# Fitting a minibinder to an HMA domain

The binder covers a patch on a bacterial HMA domain-containing protein where two helices and their adjoining loops present cysteines, a phenylalanine, lysines and exposed backbone.

Target sequence: MQPISKYIIFFMMFSGLAFGQSVNINGQKVDVGQEDLVFQVKGLVCSFCAHGLQKGLSKLKFVDKKKYTKGIHTDINHQYVVVGLKKGEEINVDDAIDVITDAGYEVSKFYTNPSGSELKVTERKKDAK

Starting binder, 63 residues: SHFPPPSPKNAIAYAYRILHELFIRGDEEKFKRVAEILKEYDDDDDDEVDYEVLRKVLRIVDG

Here is the predicted structure of the unmutated complex.
């Protein structure tokens, strides 16, 4: 009796935790918390080179350096960057995009979860050559 | 073959962009030299130091 109900409970918990506030980015399920800003980018091919994203983004006033690696997480296999946000600070997404652009990458879209229960998706216009 | 002087909003991000371009091109010697510079200044968040780092990196790729 107990072994079977253990498996059922495990499946239900996993399913409920995995799907409430996440997005699929290039095959990876990415959780987006209320204090997360997630960029889908192009050009992440070298993990050490991508360290420039951490160095540049960590300087922004609204980034919480105590989260992730000095406030930033990059995933070169799935082409995204997570920015850990300070609670209660105004976020300047354009400043973050400028850093990503200066580092040589292109932002295709970004995700936030300001309510904590509903993802917001913003697509970037492709302007510069 | 010269790059014009850059005017990036974030000098350290641009220095890592140069490293990225060297990686894509397969220029292993310059990549290693630029990587050594960037590792040396990894713990420094000073903006004035960031411009000095970028200048050193540019000498390697422009020299």
């Amino acid at each position: 009796m107990q072994p079977i109900s253990k498996y059922i409970i495990f499946f239900m918990m996993f399913s409920g935790l995995a799907f409430g506030q996440s997005v699929n980015i290039n095959g990876q399920k990415v959780d987006v918390g209320q204090e997360d800003l997630v960029f889908q980018v192009k050009g992440l091919v070298c993990s050490f080179c991508a360290h420039g994203l951490q160095k540049g983004l960590s300087k922004l006033k609204f980034v919480d350096k105590k989260k992730y690696t000095k406030g930033i997480h990059t995933d070169i296999n799935h082409q995204y960057v997570v920015v850990g946000l300070k609670k209660g600070e105004e976020i300047n997404v354009d400043d973050a995009i400028d850093v990503i652009t200066d580092a040589g990458y292109e932002v295709s879209k970004f995700y936030t979860n300001p309510s904590g229960s509903e993802l917001k998706v913003t697509e970037r216009k492709k302007d510069a050559k | 073959s010269h790059f014009p002087p850059p005017s990036p909003k974030n000098a350290i991000a641009y220095a890592y962009r140069i490293l990225h371009e060297l990686f894509i091109r397969g220029d292993e010697e310059k990549f290693k030299r630029v990587a050594e510079i960037l590792k040396e200044y990894d713990d420094d968040d000073d903006d004035e130091v960031d411009y000095e780092v970028l200048r050193k990196v540019l000498r390697i790729v422009d020299g």

All structures and binding effects here, however plausible, are computed rather than measured. Each round edits the running best. Target residues are always labelled as such, and all others belong to the binder.

## Helix 1 and the loop leading into it

Round 1. Binding with S7→P + A13→V is predicted to improve greatly. On helix 1, valine keeps alanine's place against target D102 and A103 and may fill it better. Loop position 7 has no lasting contact either way, though proline could stiffen the loop. Nearby, R17 gains a hydrogen bond to the backbone of target D102, while H20 loses its bond to target G43. Neither edit can be credited alone, and both carry forward.

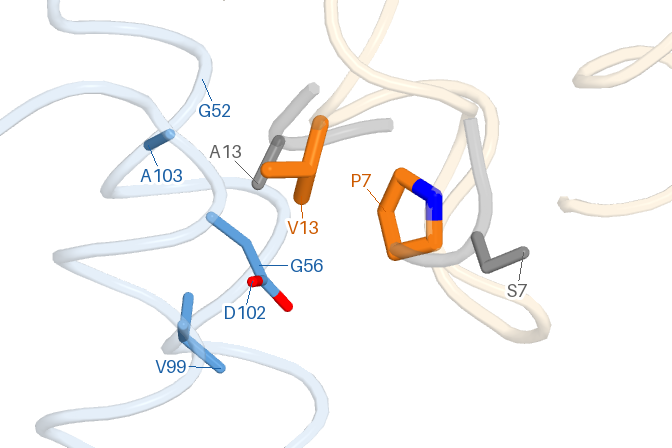
A13→V + S7→P with target V99, D102 and A103, showing old side chains in gray, new ones in orange and target residues in blue. Each close-up shows one of several predicted models, with close polar atoms joined by dashes; the discussion ignores those that don't recur across predictions.

Round 2. Once H20→R + D42→E + V53→A is in the sequence, predicted affinity is about the same. Arginine keeps histidine's hydrogen bond to the backbone of target G104 and also reaches target G43. On helix 2, glutamate preserves the bonds to target H51 and K55, while position 53 stays off the interface. The edits are not kept.

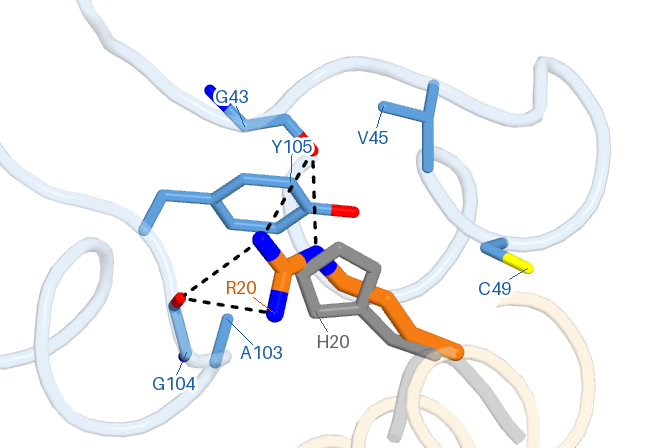
H20→R beside target G43, C49, G104 and Y105.

Round 3. The expected effect of I12→Y + R17→Q is much weaker binding. Tyrosine retains isoleucine's contact with target K55 and adds a hydrogen bond to target K59. Glutamine, however, gives up arginine's bonds to the backbone of target T101 and D102, perhaps because it is too short. Both edits are dropped.

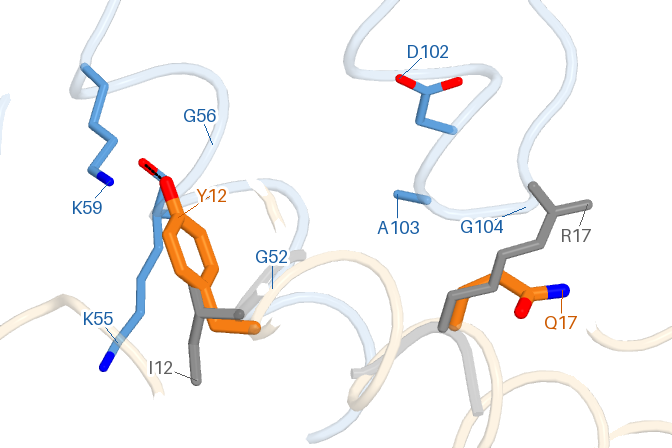
I12→Y + R17→Q with target K55, K59, D102 and A103.

Round 4. In the N10→K + V13→F variant, the modelled interaction is greatly weakened. Position 10 remains unengaged, while phenylalanine leaves valine's site at target D102 and A103 for target G56. The ring may be too bulky for that site, and the running best stands.

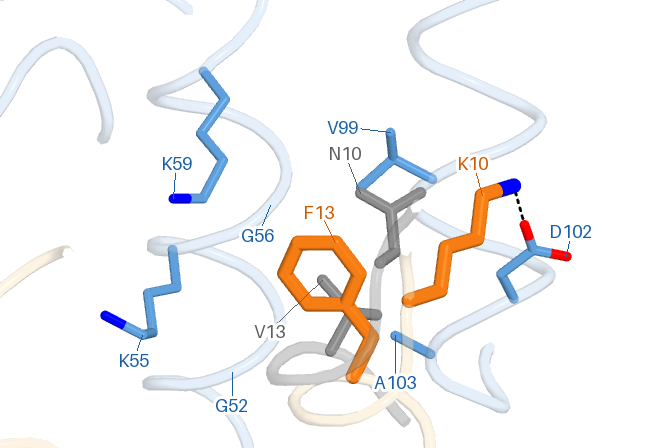
N10→K + V13→F with target G56, D102 and A103.

Round 5. Following N10→Y + Y16→W + D42→N, the complex is predicted to be more stable. Tyrosine brings the previously idle position 10 against target K59 and V99, and neighbouring P8 and K9 engage target D102. W16 covers the same residues as Y16: target F48, C49, H51, G52 and K55. N42 loses touch with target F48 and H51 but keeps its backbone bond to target K55. Anchoring the loop plausibly explains the gain, though no edit is isolated. All three enter the running best.

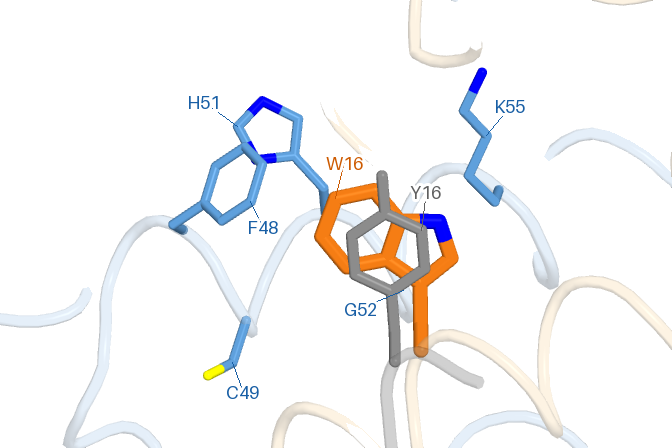
Y16→W over target F48, C49, H51, G52 and K55.

Round 6. Binding with W16→Y + H20→R is predicted to hold. The smaller ring no longer reaches target K55, while arginine adds a hydrogen bond to the backbone of target G43. Either both swaps are tolerated or their effects cancel. Neither is kept.

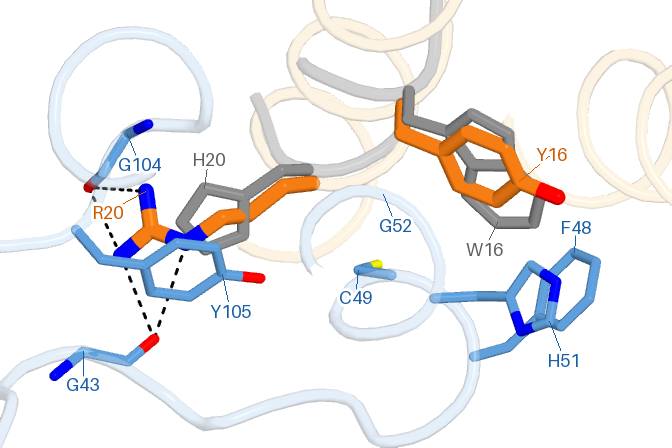
W16→Y + H20→R with target G43, F48, H51 and G104.

## Around target F48, K59 and D102

Round 7. With A35→G + D47→E in place, computed affinity is essentially unchanged. On helix 2, glycine only grazes target F48, where alanine rested. On helix 3, glutamate loses aspartate's salt bridge to target K59. These contacts appear dispensable, but the running best stays as it is.

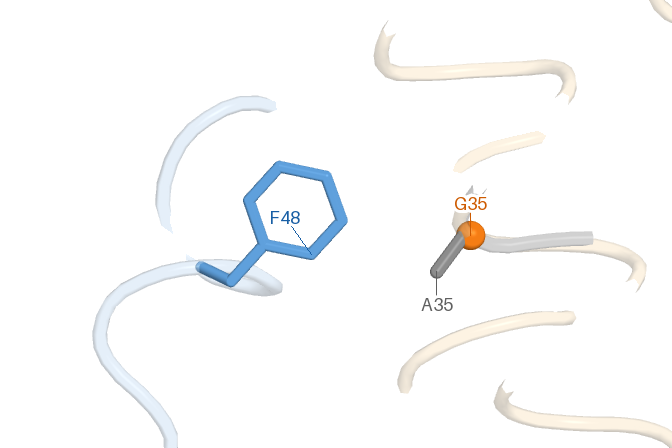
A35→G beside target F48.

Round 8. The predicted effect of Y10→L + D50→S is weaker binding. Leucine loses tyrosine's hold on target K59 and V99, and P8 and K9 release target D102. Serine, being uncharged, cannot keep D50's salt bridge to target K59. Either loss could be responsible, and both edits are discarded.

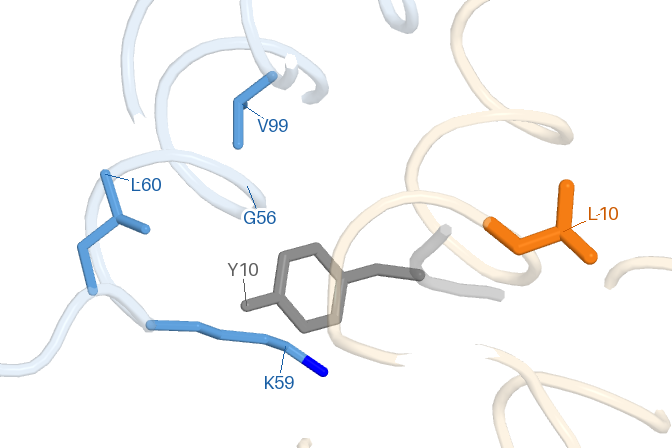
Y10→L near target K59 and V99.

Round 9. In the W16→Y + H20→R + A35→K variant, the modelled interaction is preserved. The first two edits behave much as in round 6. Lysine takes over alanine's contact with target F48, presumably through the hydrocarbon part of its side chain. Nothing carries forward.

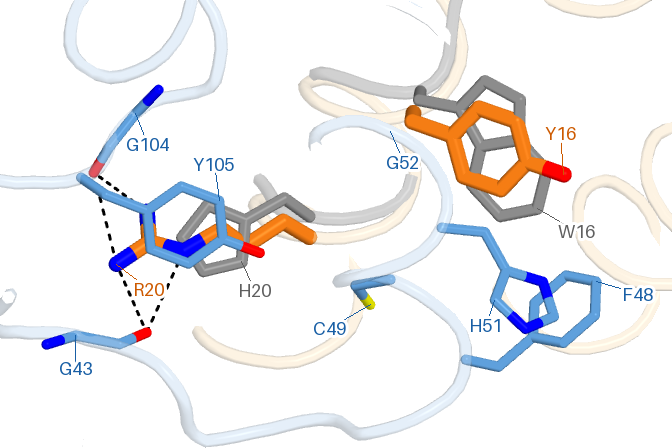
W16→Y + H20→R with target F48, C49, G104 and Y105.

Round 10. Following Y10→Q + A35→I, the computed complex is less stable. Glutamine hydrogen-bonds to the backbone of target G56 but leaves target V99, and K9 loses its backbone bond to target D102. Isoleucine still meets target F48. As in round 8, the loop may need tyrosine's ring, although isoleucine could share the blame. The edits are set aside.

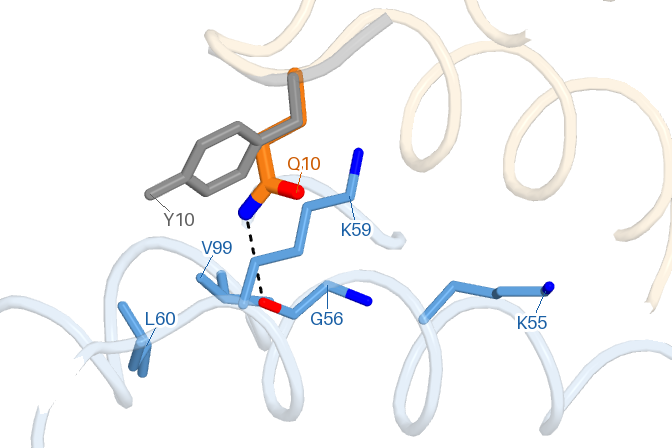
Y10→Q with target G56, K59 and V99.

Round 11. Binding with P5→R + R17→I + D43→E is predicted to worsen sharply. Loop positions 5 and 43 have little or no contact before or after. Isoleucine at 17 touches target A103, but its side chain cannot replace arginine's hydrogen bond to the backbone of target D102, and P8 and K9 also let go. Together with round 3, this suggests that arginine's long, polar reach matters. None of the edits is retained.

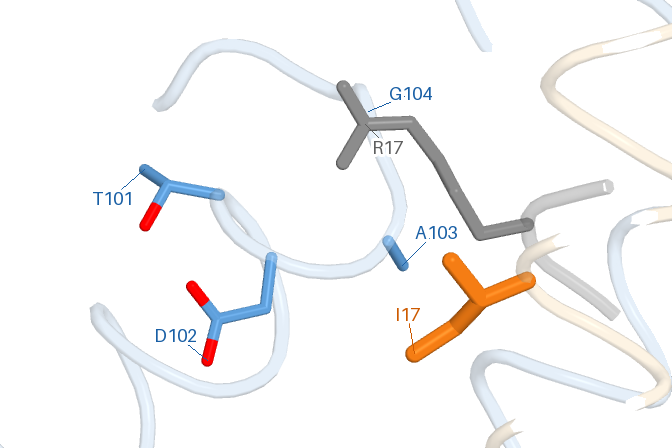
R17→I beside target T101, D102, A103 and G104.

## Helix 2 and the target's cysteines

Round 12. Once K39→F + Y41→E is introduced, expected affinity is lower. Phenylalanine keeps lysine's contact with target F48 and adds target H51, but W16 and A35 lose target F48. Position 41 only brushes target K55 in either form. The new ring may disturb existing packing, and the pair is dropped.

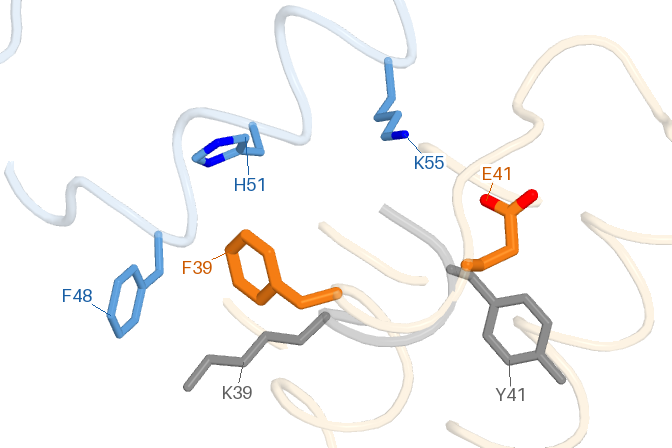
K39→F + Y41→E with target F48, H51 and K55.

Round 13. The computed effect of P8→Y + F23→P + L38→I is far weaker binding. Beforehand, P8 touches target D102, F23 lies against target V45, C46 and C49, and L38 has no persistent contact. The variant cannot be placed reliably on the target, so its contacts offer no explanation. Proline may distort helix 1 as well as removing a hydrophobic ring. The running best is unchanged.

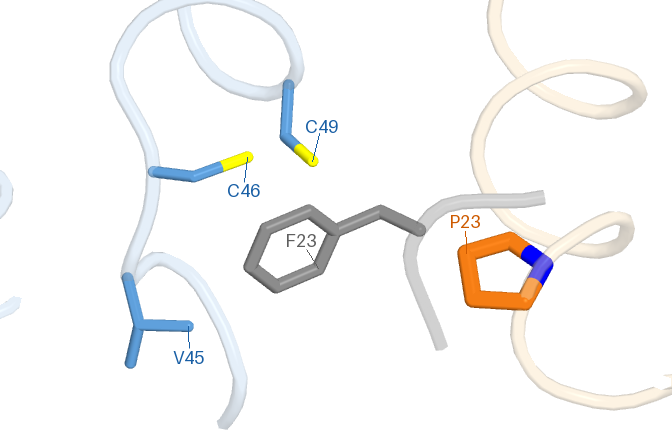
F23→P with target V45, C46 and C49.

Round 14. In the F31→N + D47→E variant, the predicted interaction is weakened. Small, polar asparagine abandons phenylalanine's contacts with target C46 and C49, and position 47 again loses its salt bridge. Because D47→E is tolerated in round 7, lost hydrophobic cover over the cysteines is the likelier cause. Neither edit stays.

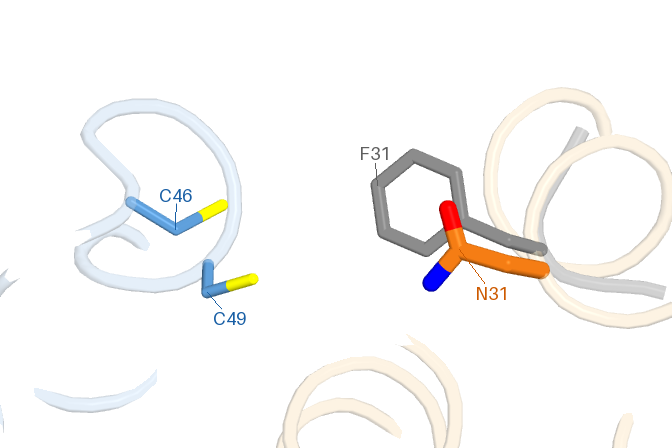
F31→N beside target C46 and C49.

## Along the target's helices

Round 15. Following P8→I + N42→H, the modelled complex is about equally stable. Isoleucine replaces proline against target D102. Histidine keeps the backbone bond to target K55 and adds contact with target F48 and H51, without evident benefit. The edits are not adopted.

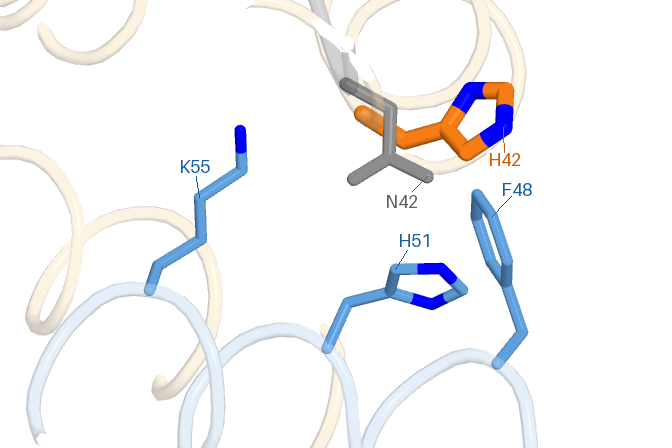
N42→H with target F48, H51 and K55.

Round 16. Binding with A35→I + D50→Q is expected to worsen. Isoleucine maintains contact with target F48, while glutamine turns the salt bridge to target K59 into a hydrogen bond, and Y10 slips off target V99. Loss of charge would also fit round 8, but an awkwardly branched isoleucine would also fit round 10. Both edits are left behind.

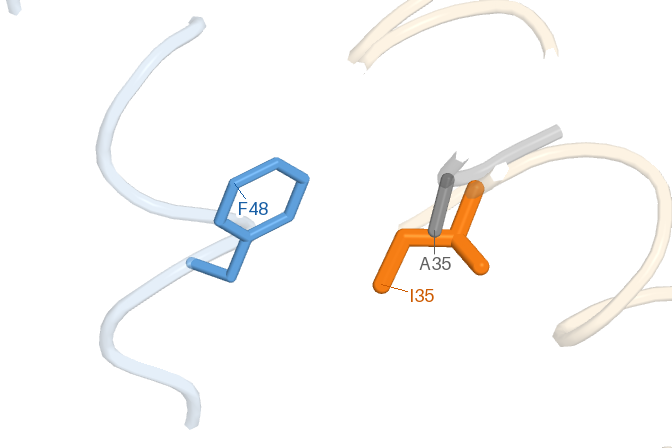
A35→I beside target F48.

Round 17. Once P8→I + K9→L + W16→S is in the sequence, predicted affinity is much lower. Both loop residues disengage from target D102, and serine touches only target G52 out of the broad patch that tryptophan covered. Since P8→I is tolerated in round 15, the missing ring is a strong suspect, though K9→L may contribute. The edits are rejected.

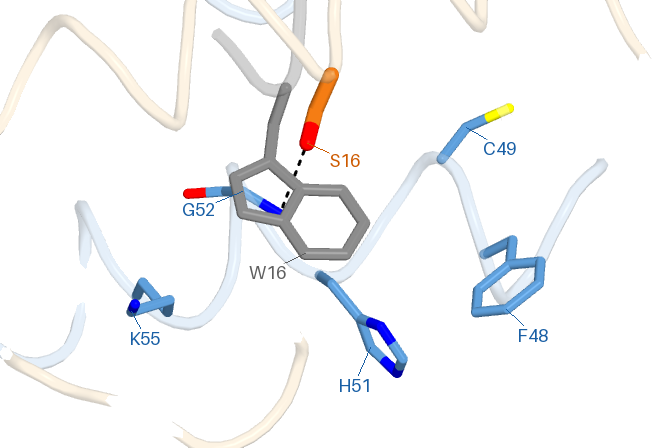
W16→S over target F48, C49, H51, G52 and K55.

Round 18. The expected effect of R17→G + A35→I is much weaker binding. Glycine loses the hydrogen bond to the backbone of target D102 and scarcely reaches target A103 and G104, while isoleucine still contacts target F48. The drop exceeds those of the other A35→I variants, which points to the missing arginine. Neither edit is kept.

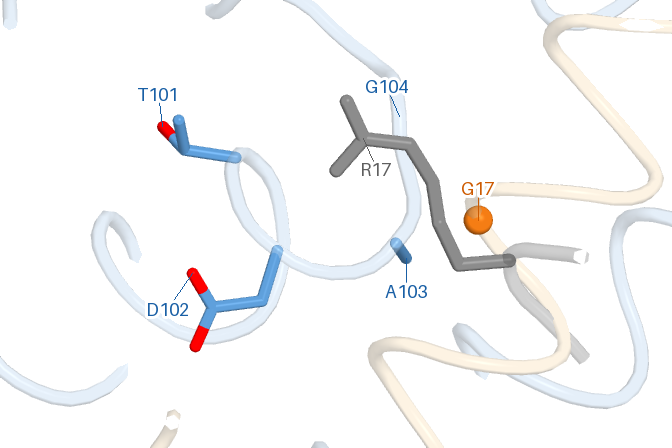
R17→G beside target T101, D102, A103 and G104.

## The whole interface

The overall best is the round 5 design, carrying S7→P + N10→Y + A13→V + Y16→W + D42→N. Its interface is modelled with confidence, and it is predicted to bind far better than the starting binder.

Final sequence: SHFPPPPPKYAIVYAWRILHELFIRGDEEKFKRVAEILKEYNDDDDDEVDYEVLRKVLRIVDG

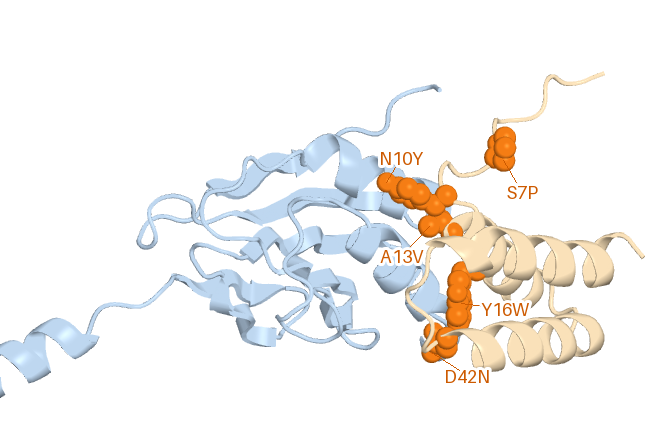
The final complex, with the target in pale blue, the binder in pale orange and side chains that differ from the start as orange spheres.

Because the edits come in groups, the preferences of single positions are inferences. The predictions favor an interface centred on helix 1, with compact, hydrophobic valine at 13, tryptophan or tyrosine at 16, and arginine at 17 reaching the backbone of target D102. Around that core, they favor tyrosine at 10 against target K59 and V99, phenylalanines at 23 and 31 over the target's cysteines, and probably an acidic side chain at 50 facing target K59. Position 20 accepts histidine or arginine, and positions 42 and 47 also allow some variation.

The predictions argue against replacing R17, stripping the rings from 10, 16 or 31, adding bulky rings at 13 or 39, and putting proline at 23. Position 35 accepts alanine, glycine or lysine, whereas isoleucine there appears only in designs predicted to bind less well.